Minibinder mutations against ribosomal protein L5

The target is ribosomal protein L5 from Rotaria.

Target sequence: MSNLEKLVLARIVWTKKTLIDGNNLKLNIINYMPLLNKFTFNIHSSTHFYTKFNLPSNEYIQETFKDFKNKQIISSVDYFKEKEYSQCHIYSYPYQSIYYNNITNNFPGGIFEYVREISLFDERSFEHEFFFQISQSFPFLEKLTLINQKPQYNKQLRKSKSKFINHSISLSFET

Starting minibinder: MKKFKLIKIEKLKDTDDYVIFKLIYEGPPPVYVKIAKNKYGWELMFEFPDGIELQAGIFPTKEEAIKKLKEMVKN

The two are predicted to dock like this:
């Protein structure tokens, strides 16, 4: 009999308190599900709770996953000064989605052969070198969305477009 | 960390398009579950404390979604 009760969670969540980390997952999800023995996740959480000065470090977030059986858990933490909120992205390896959303300049890297669509948002601009990194991380990219970006940054992306294996990349802008 | 003990599954509402359950535990706050029909089937959605939402699957029928819910939370 399989002991695998697998749960795939892909969500953007606004919380009233802390960012979603290993402690939140245990207390709020995993402990409610007694037969769960593998938990695959891909979670973006956002909150206004922190300031720049009390935001948890990425190292702190990683420590909250010490007791998890997953082989590798990736975390990325961002603070958006102008919008006054923070965001944390956590996912368990392997990355199985065709989507990778809300990429910032703190993108941790990696190679995502199944990802076809990404979205980028940061208050800091994206430089030409970053789009080269993106082209290497997402070799089969089909669609790239720039969220709340000034149109002039589109030129840097267009200069890097030849680095992508799939030349049929669709570009879009959102406000 | 120990798994929480489920005391009761209370059905709050049941219509042709959706059903809502309240999962009552010994100690921690309750969890709410909505199973609702959409264009892909019957979506099993948990609402955990602090407003955390979890999509736990989409099923061909309401009954299959309820069966899965019970399997996931049974003591």
């Amino acid at each position: 009999m399989s002991n695998l009760e697998k749960l795939v969670l892909a969500r953007i969540v606004w919380t009233k308190k802390t960012l979603i980390d290993g402690n939140n997952l245990k207390l709020n999800i995993i402990n409610y599900m007694p037969l769960l023995n593998k938990f695959t996740f891909n979670i973006h959480s956002s909150t206004h709770f922190y300031t720049k000065f009390n935001l948890p470090s990425n190292e702190y977030i990683q420590e909250t996953f010490k007791d998890f059986k997953n082989k590798q858990i990736i975390s990325s933490v961002d603070y958006f000064k102008e919008k006054e909120y923070s965001q944390c992205h956590i996912y368990s390896y392997p990355y199985q989605s065709i989507y990778y959303n809300n990429i910032t300049n703190n993108f941790p890297g990696g190679i995502f052969e199944y990802v076809r669509e990404i979205s980028l948002f940061d208050e800091r601009s994206f430089e030409h070198e970053f789009f080269f990194q993106i082209s290497q991380s997402f070799p089969f990219l089909e669609k790239l969305t720039l969220i709340n970006q000034k149109p002039q940054y589109n030129k840097q992306l267009r200069k890097s477009k030849s680095k992508f294996i799939n030349h049929s990349i669709s570009l879009s802008f959102e406000t | 960390m120990k798994k929480f003990k489920l005391i009761k599954i209370e059905k709050l509402k049941d219509t042709d398009d959706y059903v809502i359950f309240k999962l009552i535990y010994e100690g921690p706050p309750p969890v709410y579950v909505k199973i609702a029909k959409n264009k892909y089937g019957w979506e099993l959605m948990f609402e955990f404390p602090d407003g955390i939402e979890l999509q736990a699957g989409i099923f061909p029928t309401k009954e299959e979604a309820i069966k899965k819910l019970k399997e996931m939370v049974k003591n």

All structures and binding outcomes here are computed predictions, and none has been measured at the bench.

The first mutant changes F to Y at binder position 4, a loop residue with no assignable contacts because the starting design has no reliable placement. Given this mutation, the binder is predicted to bind better, and it becomes the current lead. Y4 lies against target N31 and Y32, pairs backbones with N31 and hydrogen bonds to the backbone of L27. The added hydroxyl probably anchors the ring.

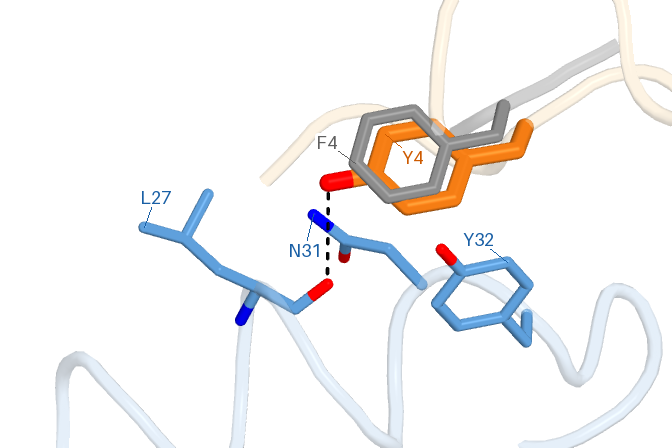
F to Y at position 4, with the old side chain gray, the new one orange and target L27, N31 and Y32 blue. Here and below, any dashes link polar atoms that lie close in one sampled model; the text follows the consensus of the predictions, so the two can differ.

Next is I to D at position 52, a strand residue that grazes target N28 and I29. With this mutation, the binder's predicted hold loosens. No dependable pose remains, perhaps because the site tolerates a charge poorly.

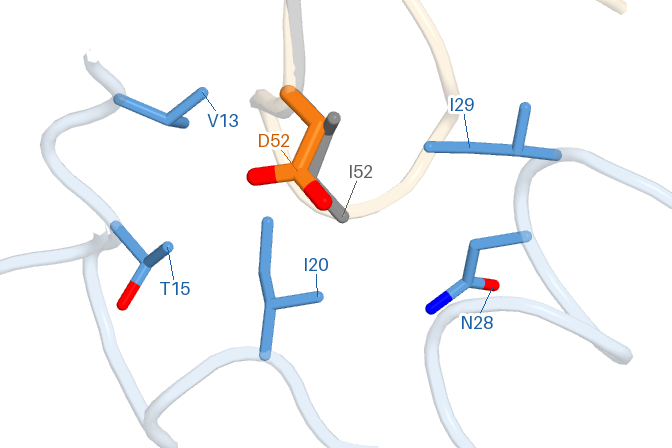
I to D at position 52, overlaid on the earlier pose near target I20, N28 and I29.

Y to V at position 4 replaces the ring that meets target L27, N31 and Y32. This is a large loss for predicted binding. The binder no longer docks convincingly, presumably because valine is short and lacks the hydroxyl.

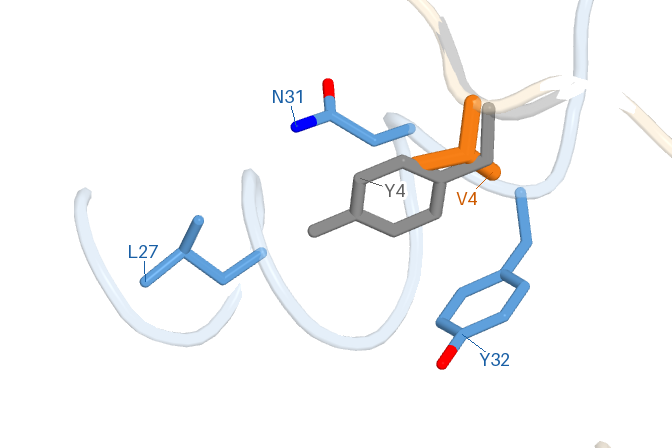
Y to V at position 4, overlaid on the earlier pose near target L27, N31 and Y32.

Y to L at position 4 offers those same target residues a longer aliphatic side chain. This mutant is expected to bind far less avidly than the current lead. Its placement is also uncertain. Since F, V and L all fall short, hydrophobicity alone seems insufficient here.

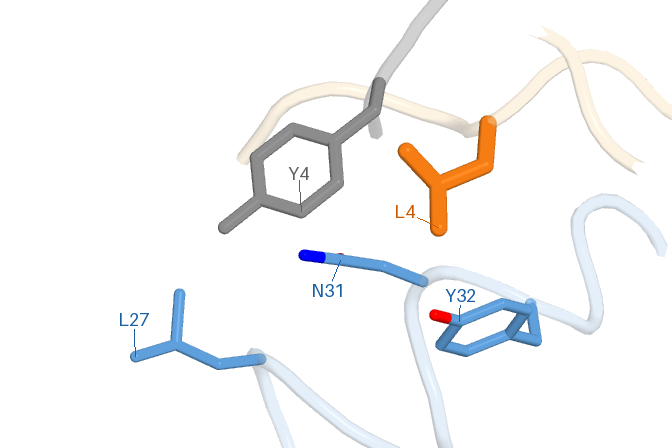
Y to L at position 4, with target L27, N31 and Y32.

K to Y at position 68 alters a helix residue with no consistent target contact. In silico, affinity is on par with the current lead, and the mutation is not kept. Y68 reaches target L4, while binder K3 loses a hydrogen bond to the backbone of target L36. The two effects may cancel.

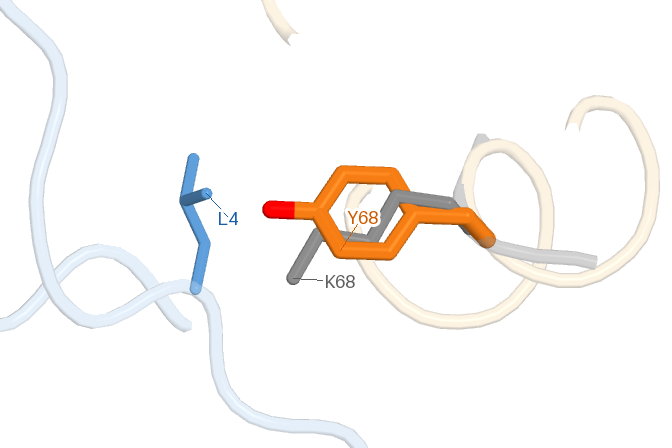
K to Y at position 68 near target L4, with the old binder overlaid on the new pose.

E to L at position 53 changes a strand residue whose backbone hydrogen bonds to target R11. Given this mutation, the binder is predicted to bind far better, and it becomes the current lead. L53 rests on target V13 and pairs backbones with it. Binder D50 gains a backbone hydrogen bond to target T15, plus packing and a salt bridge with K16. Binder P29 loses its backbone bond to target Y32, and binder F48 leaves target N28. Leucine probably suits the nonpolar valine better than glutamate does, settling the strand along the target loop.

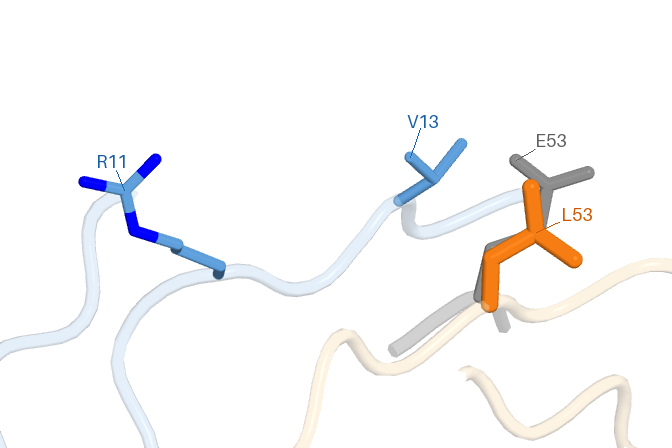
E to L at position 53, with target R11 and V13.

V to M at position 31 lengthens a strand residue that sits against target Y32. With methionine present, the modelled hold loosens sharply. M31 still touches Y32, but the binder shifts and its D50 loses target T15 and K16, despite new contacts elsewhere. The longer side chain may push the binder out of position.

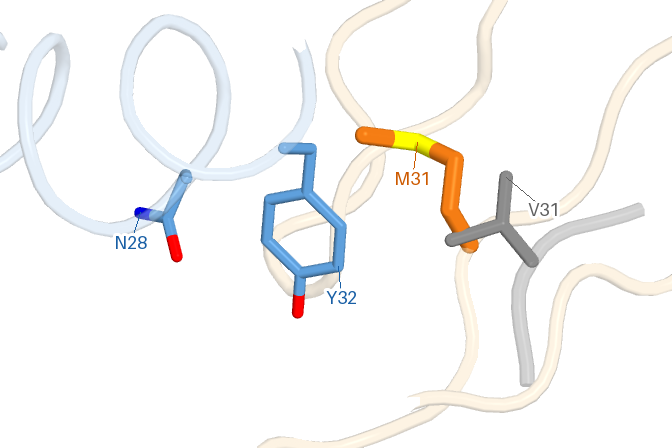
V to M at position 31, with target N28 and Y32.

I to Y at position 52 replaces a residue that now nestles among target W14, K16, N28 and I29. The prediction is a heavy loss for binding. Y52 touches target I20 and N28, and binder D50 parts from target T15 and K16. The ring is probably too bulky for the isoleucine's space.

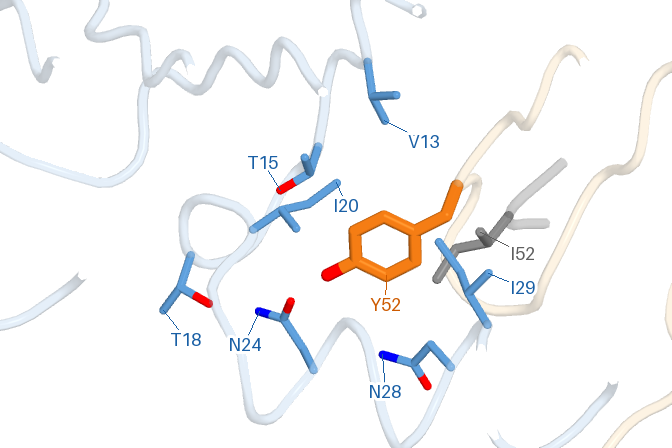
I to Y at position 52, with target T15, I20, N28 and I29.

K to N at position 2 changes a loop residue whose backbone hydrogen bonds to target N31. This mutant is expected to bind less avidly than the current lead. N2 only brushes N31, and binder D50 stops packing against target K16. Since the lost hydrogen bond came from the backbone, asparagine may act by reshaping the loop.

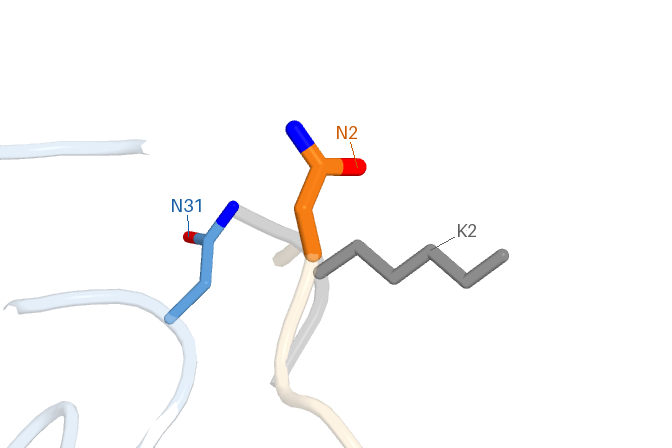
K to N at position 2 near target N31, with the old binder overlaid on the new pose.

I to D at position 52 returns, this time removing contacts with target W14, K16, N28 and I29. Computed affinity declines steeply relative to the current lead. D52 scarcely reaches target I20 and the binder moves, picking up other contacts but losing hydrogen bonds to target L27 and T15. A short, charged side chain likely cannot fill this largely nonpolar site.

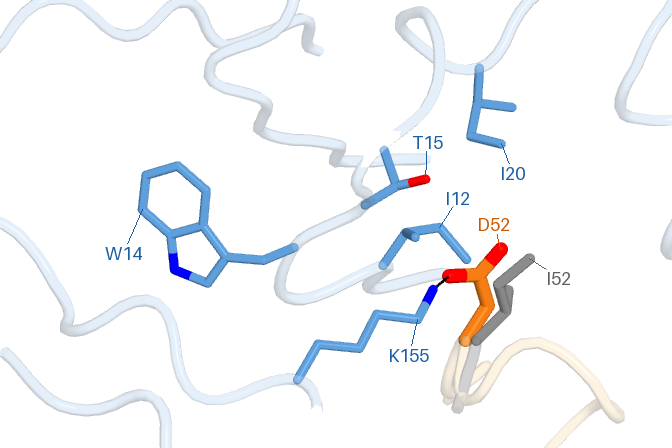
I to D at position 52 near target W14, T15 and I20, with the old binder overlaid on the new pose.

P to E at position 28 replaces a loop proline that leans on target Y32. This amounts to a large loss for predicted binding. E28 hardly meets Y32, and in the shifted pose binder M1 loses target K26 while binder D50 loses target T15 and K16. The new charge, possibly together with a looser loop, may be responsible.

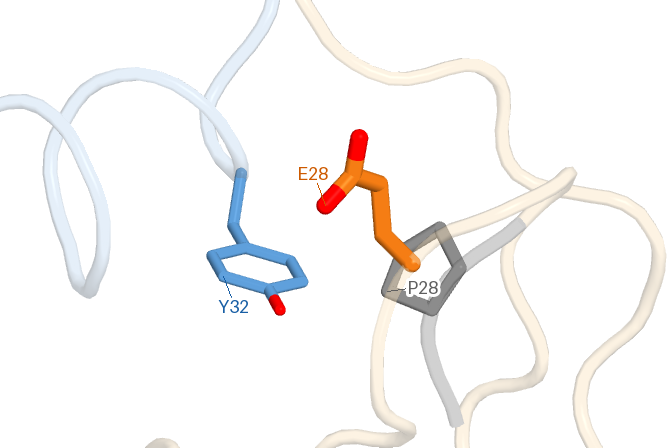
P to E at position 28, with target Y32.

P to I at position 29 changes the neighbouring proline, which only skims target Y32. The mutant is expected to bind much less avidly than the current lead. Its backbone now hydrogen bonds to Y32, but the binder slips and loses contacts with target K26, T15 and K16. Proline's rigidity probably matters more here than direct contact.

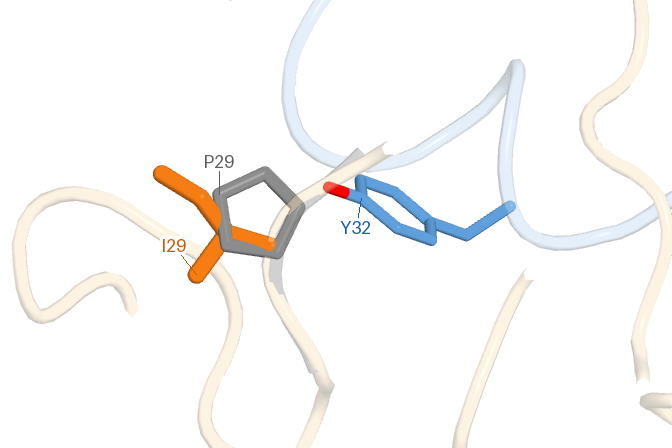
P to I at position 29 near target Y32, with the old binder overlaid on the new pose.

P to Y at position 28 puts an aromatic ring where proline leans on target Y32. In silico, affinity is about level with the current lead, which stays unchanged. Y28 makes little contact with Y32, and binder F48 loses target M33. Possibly in compensation, binder K3 hydrogen bonds to the backbone of target P34, and binder Q55 to target R11. Reduced contact with Y32 alone therefore seems not to explain the glutamate result.

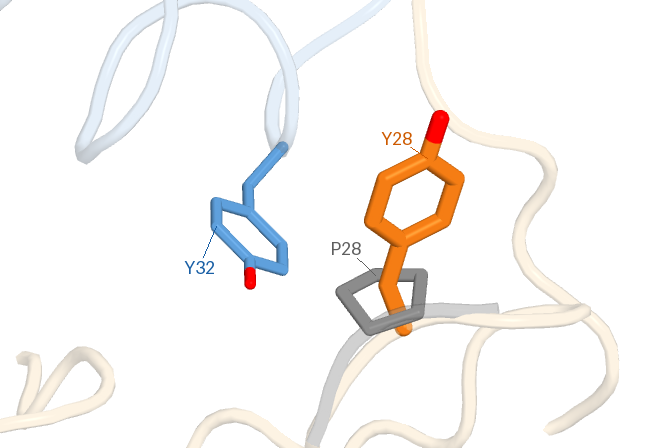
P to Y at position 28, with target Y32.

F to V at position 48 shrinks a strand residue seated on target I29, Y32 and M33. Given this mutation, the binder is predicted to bind far worse. It finds no reliable pose, probably because valine cannot span this hydrophobic patch.

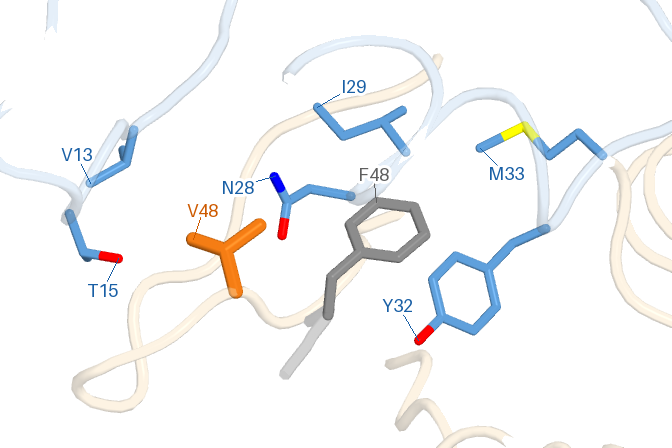
F to V at position 48, overlaid on the earlier pose near target I29, Y32 and M33.

F to W at position 48 enlarges the ring on the same patch. With tryptophan present, the predicted hold loosens greatly. Placement is again uncertain. As both a smaller and a larger residue fail, the site appears closely fitted to phenylalanine.

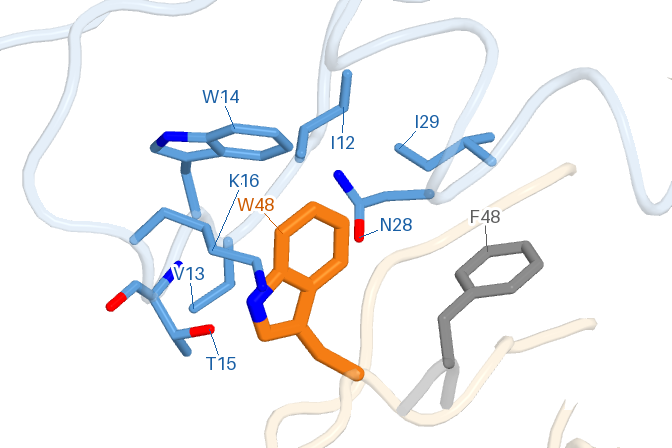
F to W at position 48, overlaid on the earlier pose near target W14, N28 and I29.

K to M at position 68 replaces a lysine that now just grazes target L4. This is a gain for predicted binding, and the mutant becomes the current lead. M68 packs against target L4 and L7. Binder L54, M72 and V73 gain target L36, F39 and M33 respectively, while packing is lost between binder K3 and target N31 and between binder M72 and target L7. A flexible nonpolar chain may seat the helix better than lysine or tyrosine, although tyrosine was tried on an earlier lead.

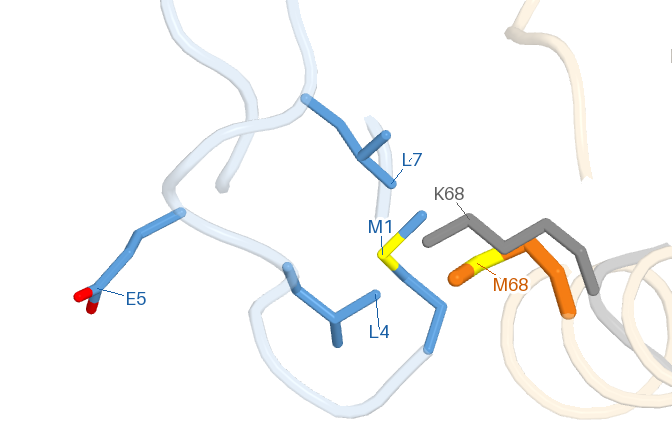
K to M at position 68, with target M1, L4, E5 and L7.

E to D at position 71 shortens a helix residue in marginal contact with target L35. Computed affinity roughly matches the current lead, and the mutation is not kept. D71 is just as peripheral and keeps the charge, which likely explains the indifference.

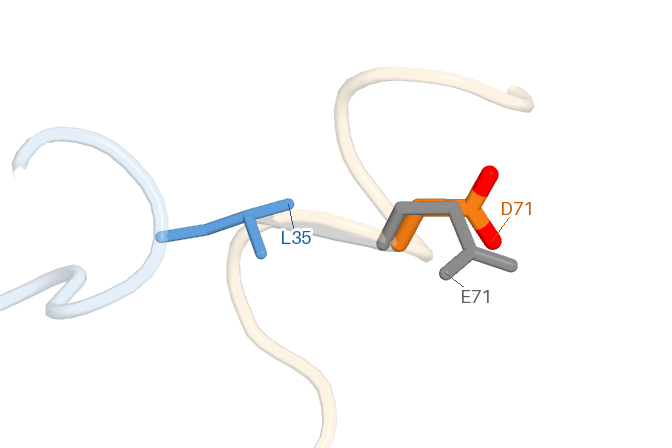
E to D at position 71, with target L35.

The best design combines F to Y at position 4, E to L at position 53 and K to M at position 68. It has a confidently modelled interface and is predicted to bind far better than the start.

Final sequence: MKKYKLIKIEKLKDTDDYVIFKLIYEGPPPVYVKIAKNKYGWELMFEFPDGILLQAGIFPTKEEAIKMLKEMVKN

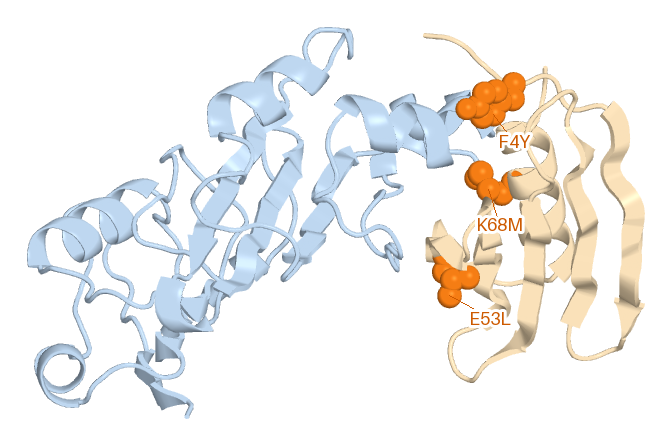
The final complex, with the target pale blue, the binder pale orange and the side chains changed from the start as orange spheres.

The predictions favor a binder that covers the target's helical surface around I29, N31 and Y32 and runs a strand along its loop from R11 to K16. On the binder, that means tyrosine at 4 for its ring and hydroxyl, phenylalanine at 48 and isoleucine at 52 for close nonpolar fits, leucine at 53 against target V13, and methionine at 68 against target L4 and L7. Binder D50's links to target T15 and K16 seem worth preserving, since many poorer mutants lose them, though D50 itself is never varied.

The predictions disfavor aliphatic residues at 4, resizing 48, negative charge or extra bulk at 52, methionine at 31, asparagine at 2, glutamate at 28 and isoleucine in place of proline at 29. Tyrosine at 28 and aspartate at 71 are tolerated but bring no predicted benefit.